Student: The target is a DUF2007 domain-containing protein from Saprospiraceae, with this sequence: MEGWKKIMTIKDNYLAELKRVFLSKNGIDAMLMSKSQESIKFSLNGIDLYVREGQFEIASILLFENEED

The binder is an antibody Fv, with its heavy chain (HC) and light chain (LC) each numbered sequentially. It starts as: VH: EVQLLESGGGLVQPGGSLRLSCAASGFTLTTAGMSWVRQAPGKGLEWVSSISYGEGTTYYADSVKGRFTISRDNSKNTLYLQMNSLRAEDTAVYYCARLGPTSPRSTIVEFVWGQGTTVTVSS VL: QAVLTQPASLSASPGASASLTCTLRSGFSLRYYDFYWYQQKPGSPPQYLLRYGSDSNKQQGSGVPSRFSGSKDASANAGILLISGLQSEDEADYYCMIFDNGRLVFGGGTKLTVL

Modelled complex:
Amino acid sequence: MEGWKKIMTIKDNYLAELKRVFLSKNGIDAMLMSKSQESIKFSLNGIDLYVREGQFEIASILLFENEED
Amino acid sequence: EVQLLESGGGLVQPGGSLRLSCAASGFTLTTAGMSWVRQAPGKGLEWVSSISYGEGTTYYADSVKGRFTISRDNSKNTLYLQMNSLRAEDTAVYYCARLGPTSPRSTIVEFVWGQGTTVTVSS
Amino acid sequence: QAVLTQPASLSASPGASASLTCTLRSGFSLRYYDFYWYQQKPGSPPQYLLRYGSDSNKQQGSGVPSRFSGSKDASANAGILLISGLQSEDEADYYCMIFDNGRLVFGGGTKLTVL
């Protein structure tokens, strides 16, 4: 995807949404994409979290320092 | 308090080698993005190399790729820049820089510069 | 690759405001990048002033006066550093920077003269 960089893959849908919301609260555009070509709730390879290319470094630091389980 | 102290600069002939050090205190190197940035006399700032937080993915400017190697020694909390095949155009003040949180678990991310160390490449 | 362009020099009077521009090369979207600003005085290392991505994603450097602020000008595809209430000590070189694909991209710097 143009202008987006994958920051991590997350197995848990709730955790993925929590990370996306956390980034959004800190002004970071974030997007979740299932790795499965089937959009039906079975994402065997996890969910990819993307951020804008120029925000990758800040987003990575924020997620690392504020890990949520 | 975050502090960065560069050392290892000096006078070297073209084709020579130097290793720069950046001693870090007030944080653990693996928790931040670390960079080397240089400034030739009378010129602007030029990015040289970076190592990302965590696993430490490395990046290099095209002008130094293959000649310079960024690394860190976590036991000494020290960042290195190994510079080989030095050229006159590598003459500069070399700064260490950090992008990281102001304190543990902070959502405030800051950028901090070191004091610089001078490299002179001359016949 | 992304490129940042700054004017080489700018002059302004004490007490006035200076607007320092940092233009991002066409084809790169301003909204994807946070702009970092640094001040450098002769013989000294650069000093971090602030970062600006948006009003909800910005950070003032420790000890940096509030008269320094960041913004973006969408029509010029540029990051902006505004210095209001100019003081003689603000005379310095100013650099902008972005992260792009793991790289740090610096502008060429602007020499601000306060006369």
């Amino acid at each position: 995807m143009e202008g987006w960089k994958k920051i991590m893959t997350i197995k848990d849908n709730y955790l993925a949404e929590l990370k996306r919301v956390f980034l959004s609260k800190n002004g970071i555009d974030a997007m979740l994409m299932s790795k499965s070509q089937e959009s039906i709730k079975f994402s065997l390879n996890g969910i990819d979290l993307y951020v804008r290319e120029g925000q990758f470094e800040i987003a990575s630091i924020l997620l690392f320092e504020n890990e949520e389980d | 308090e975050v502090q960065l102290l560069e050392s290892g600069g000096g006078l070297v002939q073209p084709g020579g080698s130097l290793r720069l050090s950046c001693a870090a205190s007030g944080f653990t190197l693996t928790t931040a993005g670390m960079s080397w940035v240089r400034q030739a006399p009378g010129k602007g700032l030029e990015w040289v190399s970076s190592i990302s937080y965590g696993e430490g993915t490395t990046y290099y400017a095209d002008s130094v790729k293959g000649r310079f190697t960024i690394s860190r020694d976590n036991s000494k909390n020290t960042l290195y820049l190994q510079m080989n095949s030095l050229r006159a155009e590598d003459t500069a003040v070399y700064y260490c820089a950090r992008l990281g949180p102001t304190s543990p678990r902070s959502t405030i991310v800051e950028f901090v510069w070191g004091q610089g160390t001078t490299v002179t490449v001359s016949s | 690759q992304a490129v940042l362009t700054q004017p080489a020099s700018l002059s302004a009077s004490p007490g006035a405001s200076a607007s320092l521009t940092c233009t991002l090369r066409s084809g790169f979207s301003l909204r994807y990048y946070d702009f970092y600003w640094y001040q450098q005085k002769p013989g000294s290392p650069p000093q971090y002033l602030l970062r600006y991505g948006s009003d909800s994603n910005k950070q003032q450097g420790s000890g940096v006066p509030s008269r320094f602020s960041g913004s973006k000008d969408a029509s010029a595809n540029a990051g902006i550093l505004l210095i209001s209430g100019l003081q003689s000590e603000d005379e310095a070189d100013y650099y902008c920077m972005i992260f792009d694909n793991g790289r740090l991209v610096f502008g060429g710097g602007t020499k601000l003269t306060v006369l």

Where does it sit on the target?

Tutor: On a largely helical surface, where the target's hydrophobic Phe22, Ile58, Ile61, Leu62 and Phe64 lie among polar residues such as Glu57 and Glu65. The site extends to the loop from Glu53 to Gln55 and to nearby strands. All the structures and binding effects here come from computation, not measurement.

Student: Does LC Tyr32 to Phe strengthen or weaken the complex?

Tutor: It is predicted to do neither, so the parent sequence stays. In CDR-L1, both rings rest against target Arg52, and Phe also reaches target Gly3. The backbone hydrogen bond with target Gly54 survives, and the hydroxyl appears dispensable.

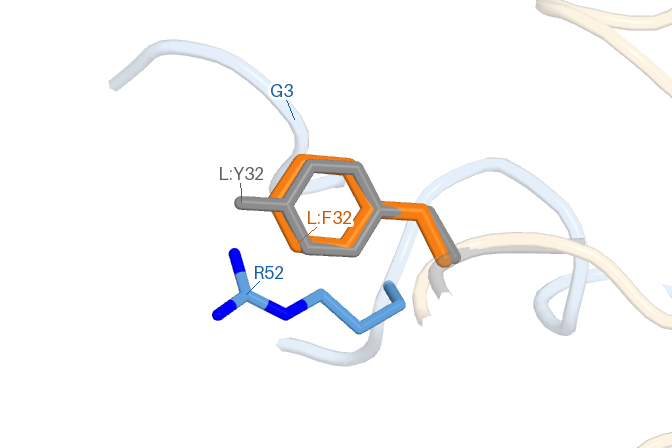
LC Tyr32 to Phe beside target Gly3 and Arg52, with the old side chain gray, the new one orange and target residues blue. Only one of the repeated predictions is pictured each time, with dashes for its possible hydrogen bonds; the text follows the consensus of the predictions, so the two can differ.

Student: Is HC Pro104 to Gly deleterious to binding?

Tutor: Yes, severely so in the prediction. This CDR-H3 proline only grazes target Glu65, yet the mutant cannot be placed reliably. Proline restricts the backbone and glycine frees it, so the loop may be losing a shape it needs.

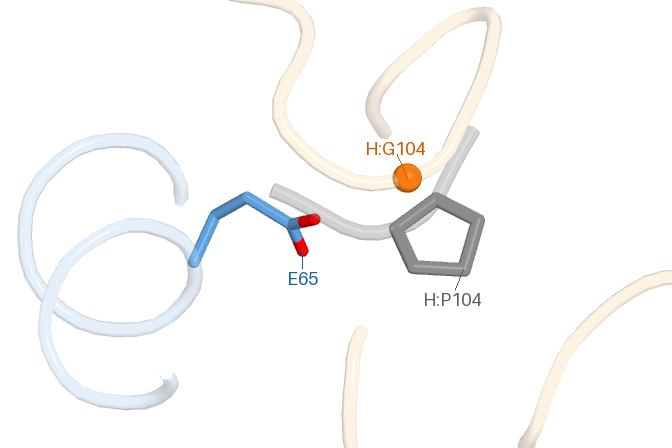
HC Pro104 to Gly, with target Glu65.

Student: Is it true that LC Asn101 to Asp would leave binding unaffected?

Tutor: Yes, predicted binding is essentially unaffected, and Asn stays. This CDR-L3 position keeps its backbone hydrogen bond to target Glu53. Asp adds a salt bridge with target Lys5 but also brings a negative charge near Glu53, and the two effects may cancel.

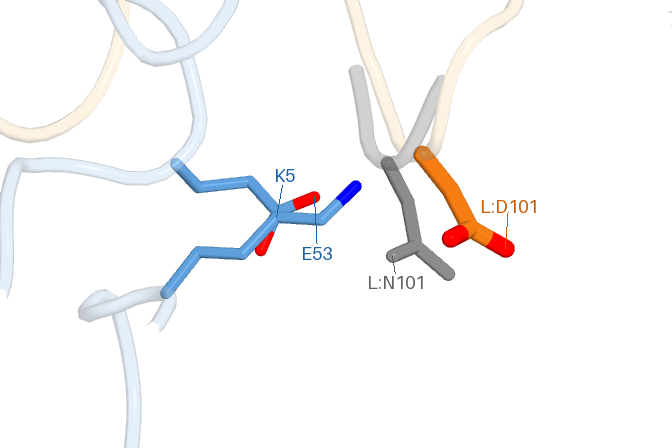
LC Asn101 to Asp, with target Lys5 and Glu53.

Student: What does HC Pro101 to Tyr do to affinity?

Tutor: It sharply lowers the predicted affinity. The CDR-H3 proline lies against target Glu65, whereas the tyrosine mutant has no dependable binding arrangement. A large ring may not fit there, or the loop may miss proline's rigidity.

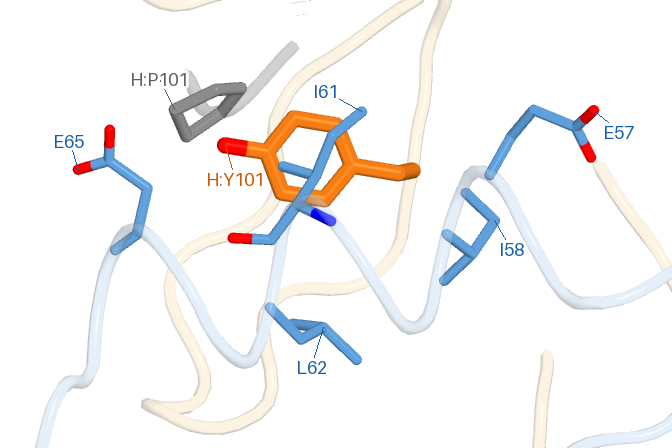
HC Pro101 to Tyr, laid onto the parent's pose, with target Glu57, Ile58, Ile61, Leu62 and Glu65.

Student: How does the HC Val109 to Tyr mutant fare against the parent sequence?

Tutor: It is predicted to fare far worse. Valine, also in CDR-H3, nestles against target Ile58, Ile61 and Leu62. With tyrosine no convincing complex emerges, probably because this hydrophobic patch has little room for something so bulky.

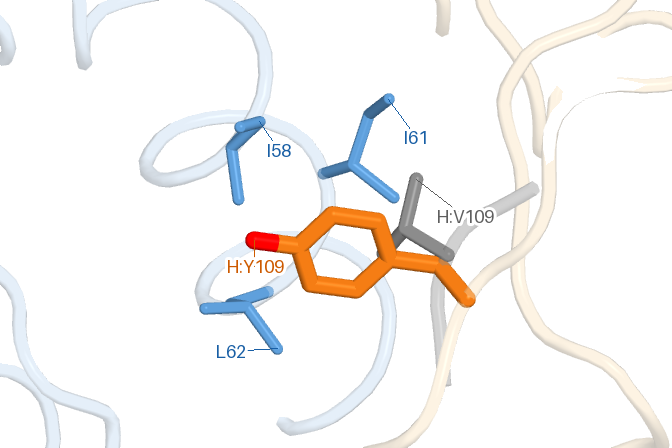
HC Val109 to Tyr, with target Ile58, Ile61 and Leu62.

Student: Do LC Ser56 to Ala and LC Gly102 to Ser together strengthen or weaken the complex?

Tutor: They strengthen the modelled complex, and both enter the parent sequence. LC Gly102 only brushes target Lys5 and Glu57, while serine forms a hydrogen bond with Lys5. In CDR-L2, Ser56 skims target Asn26 and Gly27, and alanine skims only Gly27. LC Tyr33 also gains contact with target Glu53. The new hydrogen bond is a plausible cause, but neither edit appears alone.

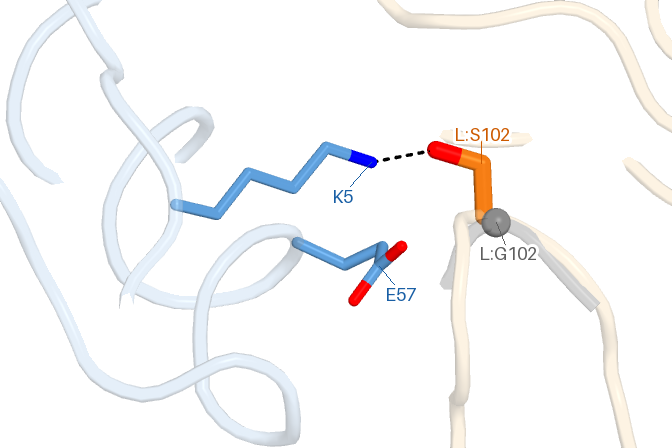
LC Gly102 to Ser, with target Lys5 and Glu57.

Student: Is HC Thr31 to Leu, paired with LC Asn57 to Leu, deleterious?

Tutor: No, the pair is computed to be neutral, and neither is kept. HC Thr31 lightly touches target Ile61, Phe64 and Glu65, while leucine settles against Phe64. LC Leu57 keeps asparagine's contact with target Gly27 and adds Ile28. The extra hydrophobic contact brings no evident net benefit.

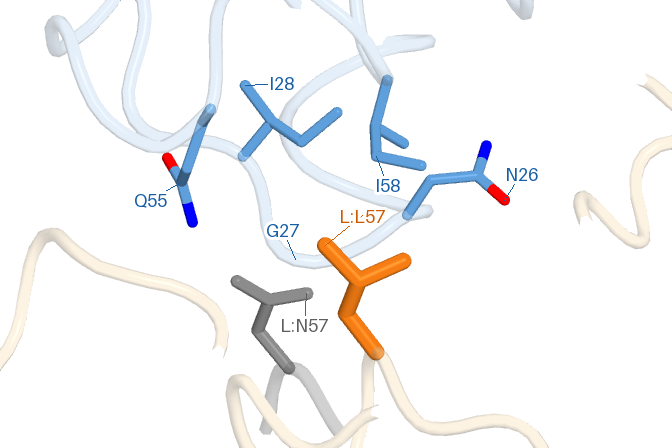
LC Asn57 to Leu, with target Asn26, Gly27, Ile28, Gln55 and Ile58.

Student: Would LC Asp34 to Thr leave binding unaffected?

Tutor: No, binding is expected to drop steeply. This CDR-L1 aspartate lies against target Gln55 and hydrogen bonds to it, and the mutant's placement is uncertain. Threonine is branched and uncharged, and its hydroxyl probably cannot stand in for the carboxylate.

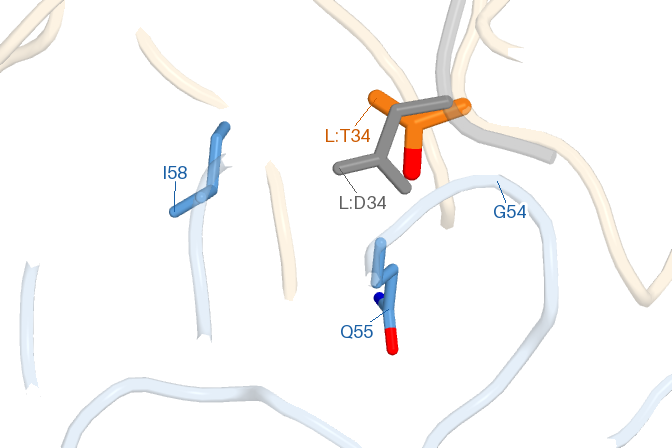
LC Asp34 to Thr, laid onto the parent's pose, with target Gly54, Gln55 and Ile58.

Student: What does HC Arg105 to His do to affinity?

Tutor: It lowers computed affinity greatly, leaving no trustworthy pose. The CDR-H3 arginine makes a backbone hydrogen bond to target Glu65. Histidine could in principle do the same, so that contact alone does not explain the loss. Arginine's positive charge may suit this acidic part of the target.

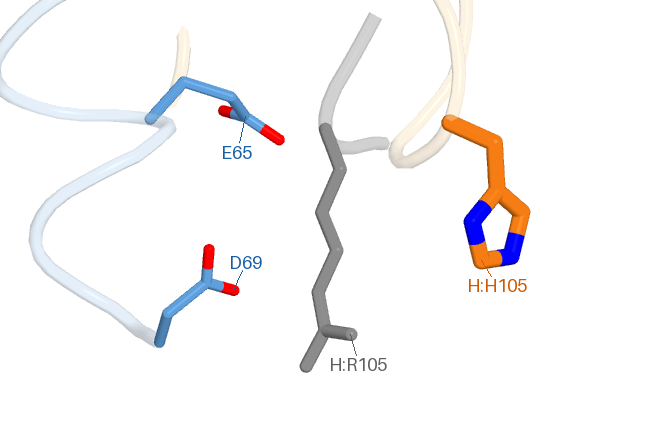
HC Arg105 to His, laid onto the parent's pose, with target Glu65 and Asp69.

Student: Briefly, how does HC Ser103 to Thr compare with the parent sequence?

Tutor: It fares about equally in the prediction, so serine stays. Either residue only grazes target Glu65, which seems to leave the added methyl group little to do.

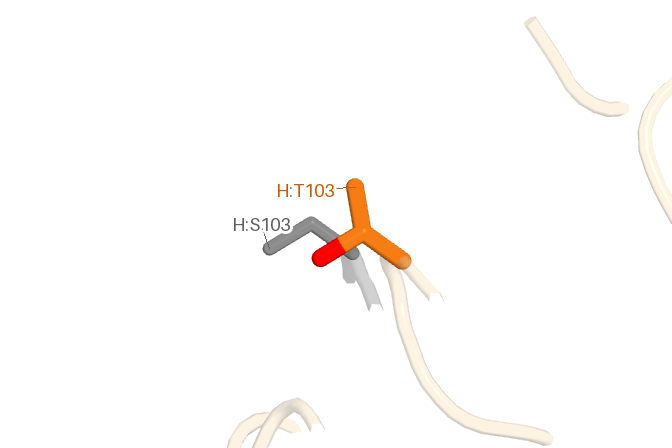
HC Ser103 to Thr, with no target residue close enough to draw.

Student: Does LC Tyr32 to Gly strengthen or weaken the complex?

Tutor: It strengthens the predicted complex and joins the parent sequence. The ring's contacts with target Gly3 and Arg52 disappear, while the backbone hydrogen bond with target Gly54 remains. Lost contacts do not explain a gain. Since Phe is neutral here, perhaps either ring constrains the loop, and glycine lets its backbone meet the target more comfortably.

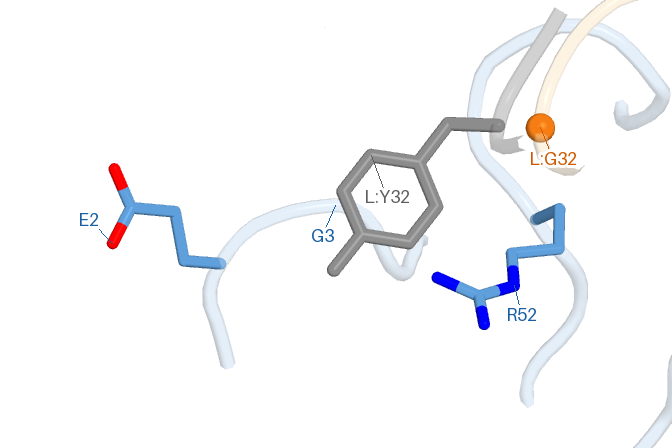
LC Tyr32 to Gly, with target Glu2, Gly3 and Arg52.

Student: Is HC Ser103 to Asn deleterious to binding?

Tutor: No, it is modelled as neutral and is not carried forward. Asparagine, like serine, hardly reaches target Glu65, although HC Val109 picks up contact with target Ile61. Along with the threonine mutant, this suggests a position tolerant of small polar residues.

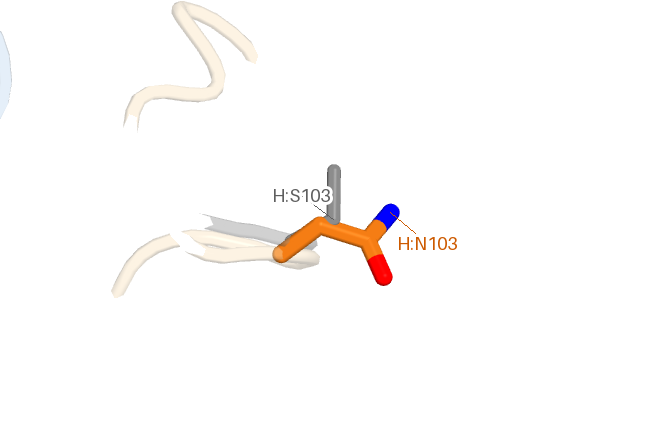
HC Ser103 to Asn, with no target residue near enough to show.

Student: Is it true that LC Phe99 to Asn would leave binding unaffected?

Tutor: No, predicted binding falls a long way. The CDR-L3 ring lies against target Glu57, and without it the antibody has no clear placement. Glutamate has a nonpolar stem below its charge, which a broad ring probably covers better than a small amide can.

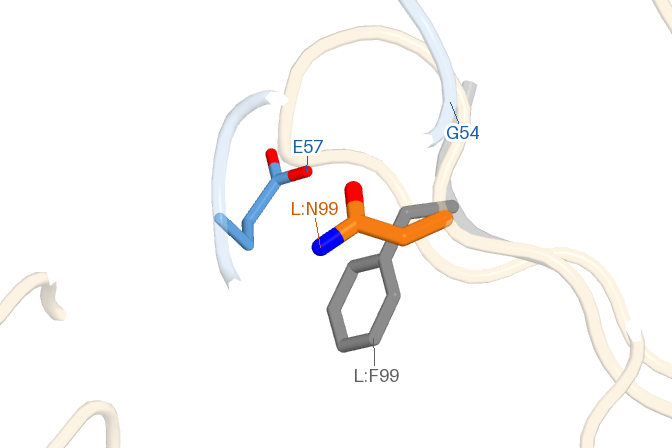
LC Phe99 to Asn, laid onto the parent's pose, with target Gly54 and Glu57.

Student: What does HC Ser106 to Asn do to affinity?

Tutor: Nothing meaningful; predicted affinity holds steady and serine stays. It makes glancing contact with target Leu62, Glu65 and Asn66, and asparagine only with Asn66. Neither side chain seems to contribute much.

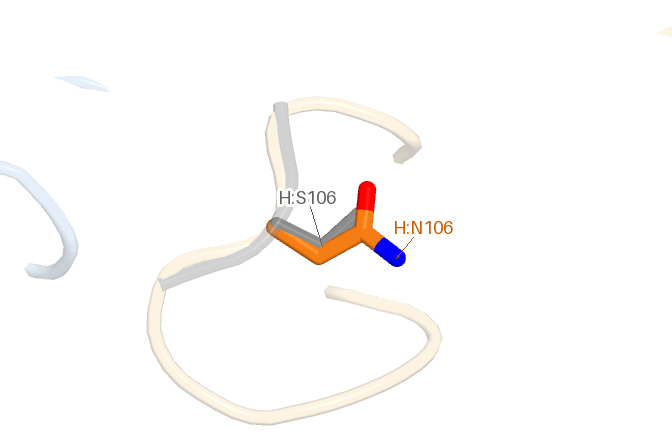
HC Ser106 to Asn, with no target residue close enough to draw.

Student: How does a mutant with HC Val109 to Ile and LC Asn101 to Asp fare?

Tutor: Far worse than the parent sequence, by prediction. In the parent, HC Val109 meets target Ile58 and Leu62, and LC Asn101 has its backbone hydrogen bond to target Glu53. The mutant's contacts are too uncertain to read. Because the LC edit alone is neutral in an earlier parent, suspicion falls on isoleucine, whose extra carbon may crowd the helix. That edit is not isolated, though.

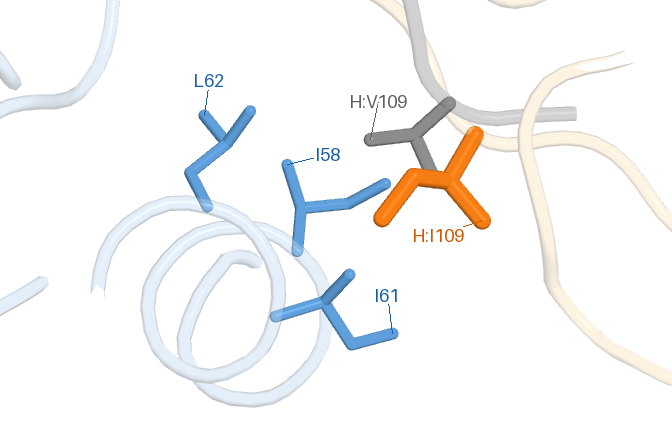
HC Val109 to Ile, laid onto the parent's pose, with target Ile58, Ile61 and Leu62.

Student: Do HC Tyr53 to Phe and HC Thr107 to Glu strengthen or weaken the complex?

Tutor: They weaken it greatly in the prediction, and no reliable arrangement remains. HC Tyr53, in CDR-H2, rests on target Ser60 and Phe64, and HC Thr107 on target Phe22 and Leu62. Putting a charge against those last two hydrophobic residues is likely costly, but that effect cannot be separated from the loss of tyrosine's hydroxyl.

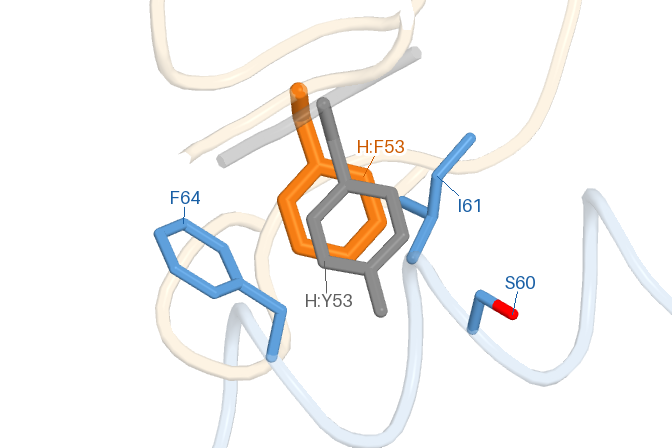
HC Tyr53 to Phe, laid onto the parent's pose, with target Ser60, Ile61 and Phe64.

Student: Is HC Tyr53 to Leu deleterious to binding?

Tutor: No, it is predicted to be advantageous, and it is kept. Leucine retains the contacts with target Ser60 and Phe64 and adds Ile61. HC Pro101 and HC Val109 also gain contact with that isoleucine, and LC Arg31 with target Arg52. The smaller, branched side chain may let the antibody settle more snugly against the helix.

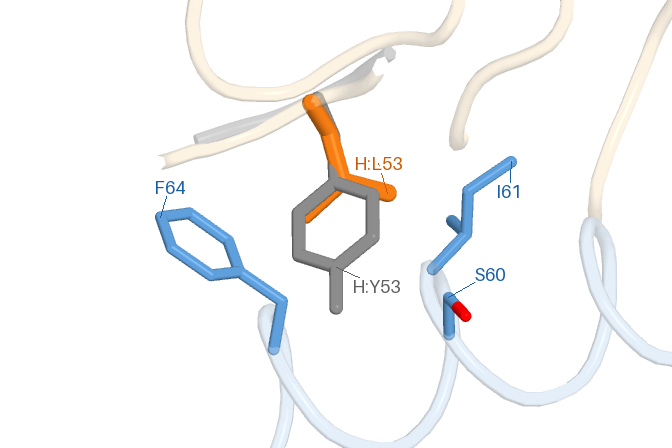
HC Tyr53 to Leu, with target Ser60, Ile61 and Phe64.

Student: Which design is best overall?

Tutor: The one combining HC Tyr53 to Leu, LC Tyr32 to Gly, LC Ser56 to Ala and LC Gly102 to Ser. Its predicted binding is far better than the start's, and its interface is modelled with confidence. Its sequence is: VH: EVQLLESGGGLVQPGGSLRLSCAASGFTLTTAGMSWVRQAPGKGLEWVSSISLGEGTTYYADSVKGRFTISRDNSKNTLYLQMNSLRAEDTAVYYCARLGPTSPRSTIVEFVWGQGTTVTVSS VL: QAVLTQPASLSASPGASASLTCTLRSGFSLRGYDFYWYQQKPGSPPQYLLRYGSDANKQQGSGVPSRFSGSKDASANAGILLISGLQSEDEADYYCMIFDNSRLVFGGGTKLTVL

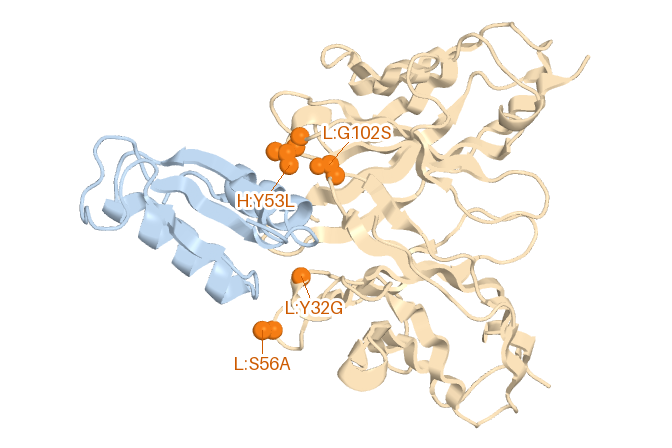
The whole final complex, with the target pale blue, the binder pale orange and side chains that differ from the start as orange spheres.

Student: So what does this target want from a binder?

Tutor: The predictions favor compact, mostly nonpolar side chains on its helical face. HC Leu53, Leu99, Pro101 and Val109 gather around target Ile61, while HC Thr107 meets target Phe22 and Leu62. They also favor keeping proline at HC 104, arginine at HC 105 and the ring of LC Phe99 over target Glu57.

Beside the helix, they favor hydrogen bonds: from LC Asp34 to target Gln55, and from the backbone of LC Gly32 to target Gly54. LC Ser102 adds one to target Lys5, though its benefit is seen only alongside LC Ala56.

They disfavor tyrosine at HC 101 or 109, glycine at HC 104, histidine at HC 105, threonine at LC 34 and asparagine at LC 99. Paired edits also cast doubt on isoleucine at HC 109 and a negative charge at HC 107. Small polar swaps at HC 103 and 106 make little difference, and added contacts alone do not ensure better predicted binding.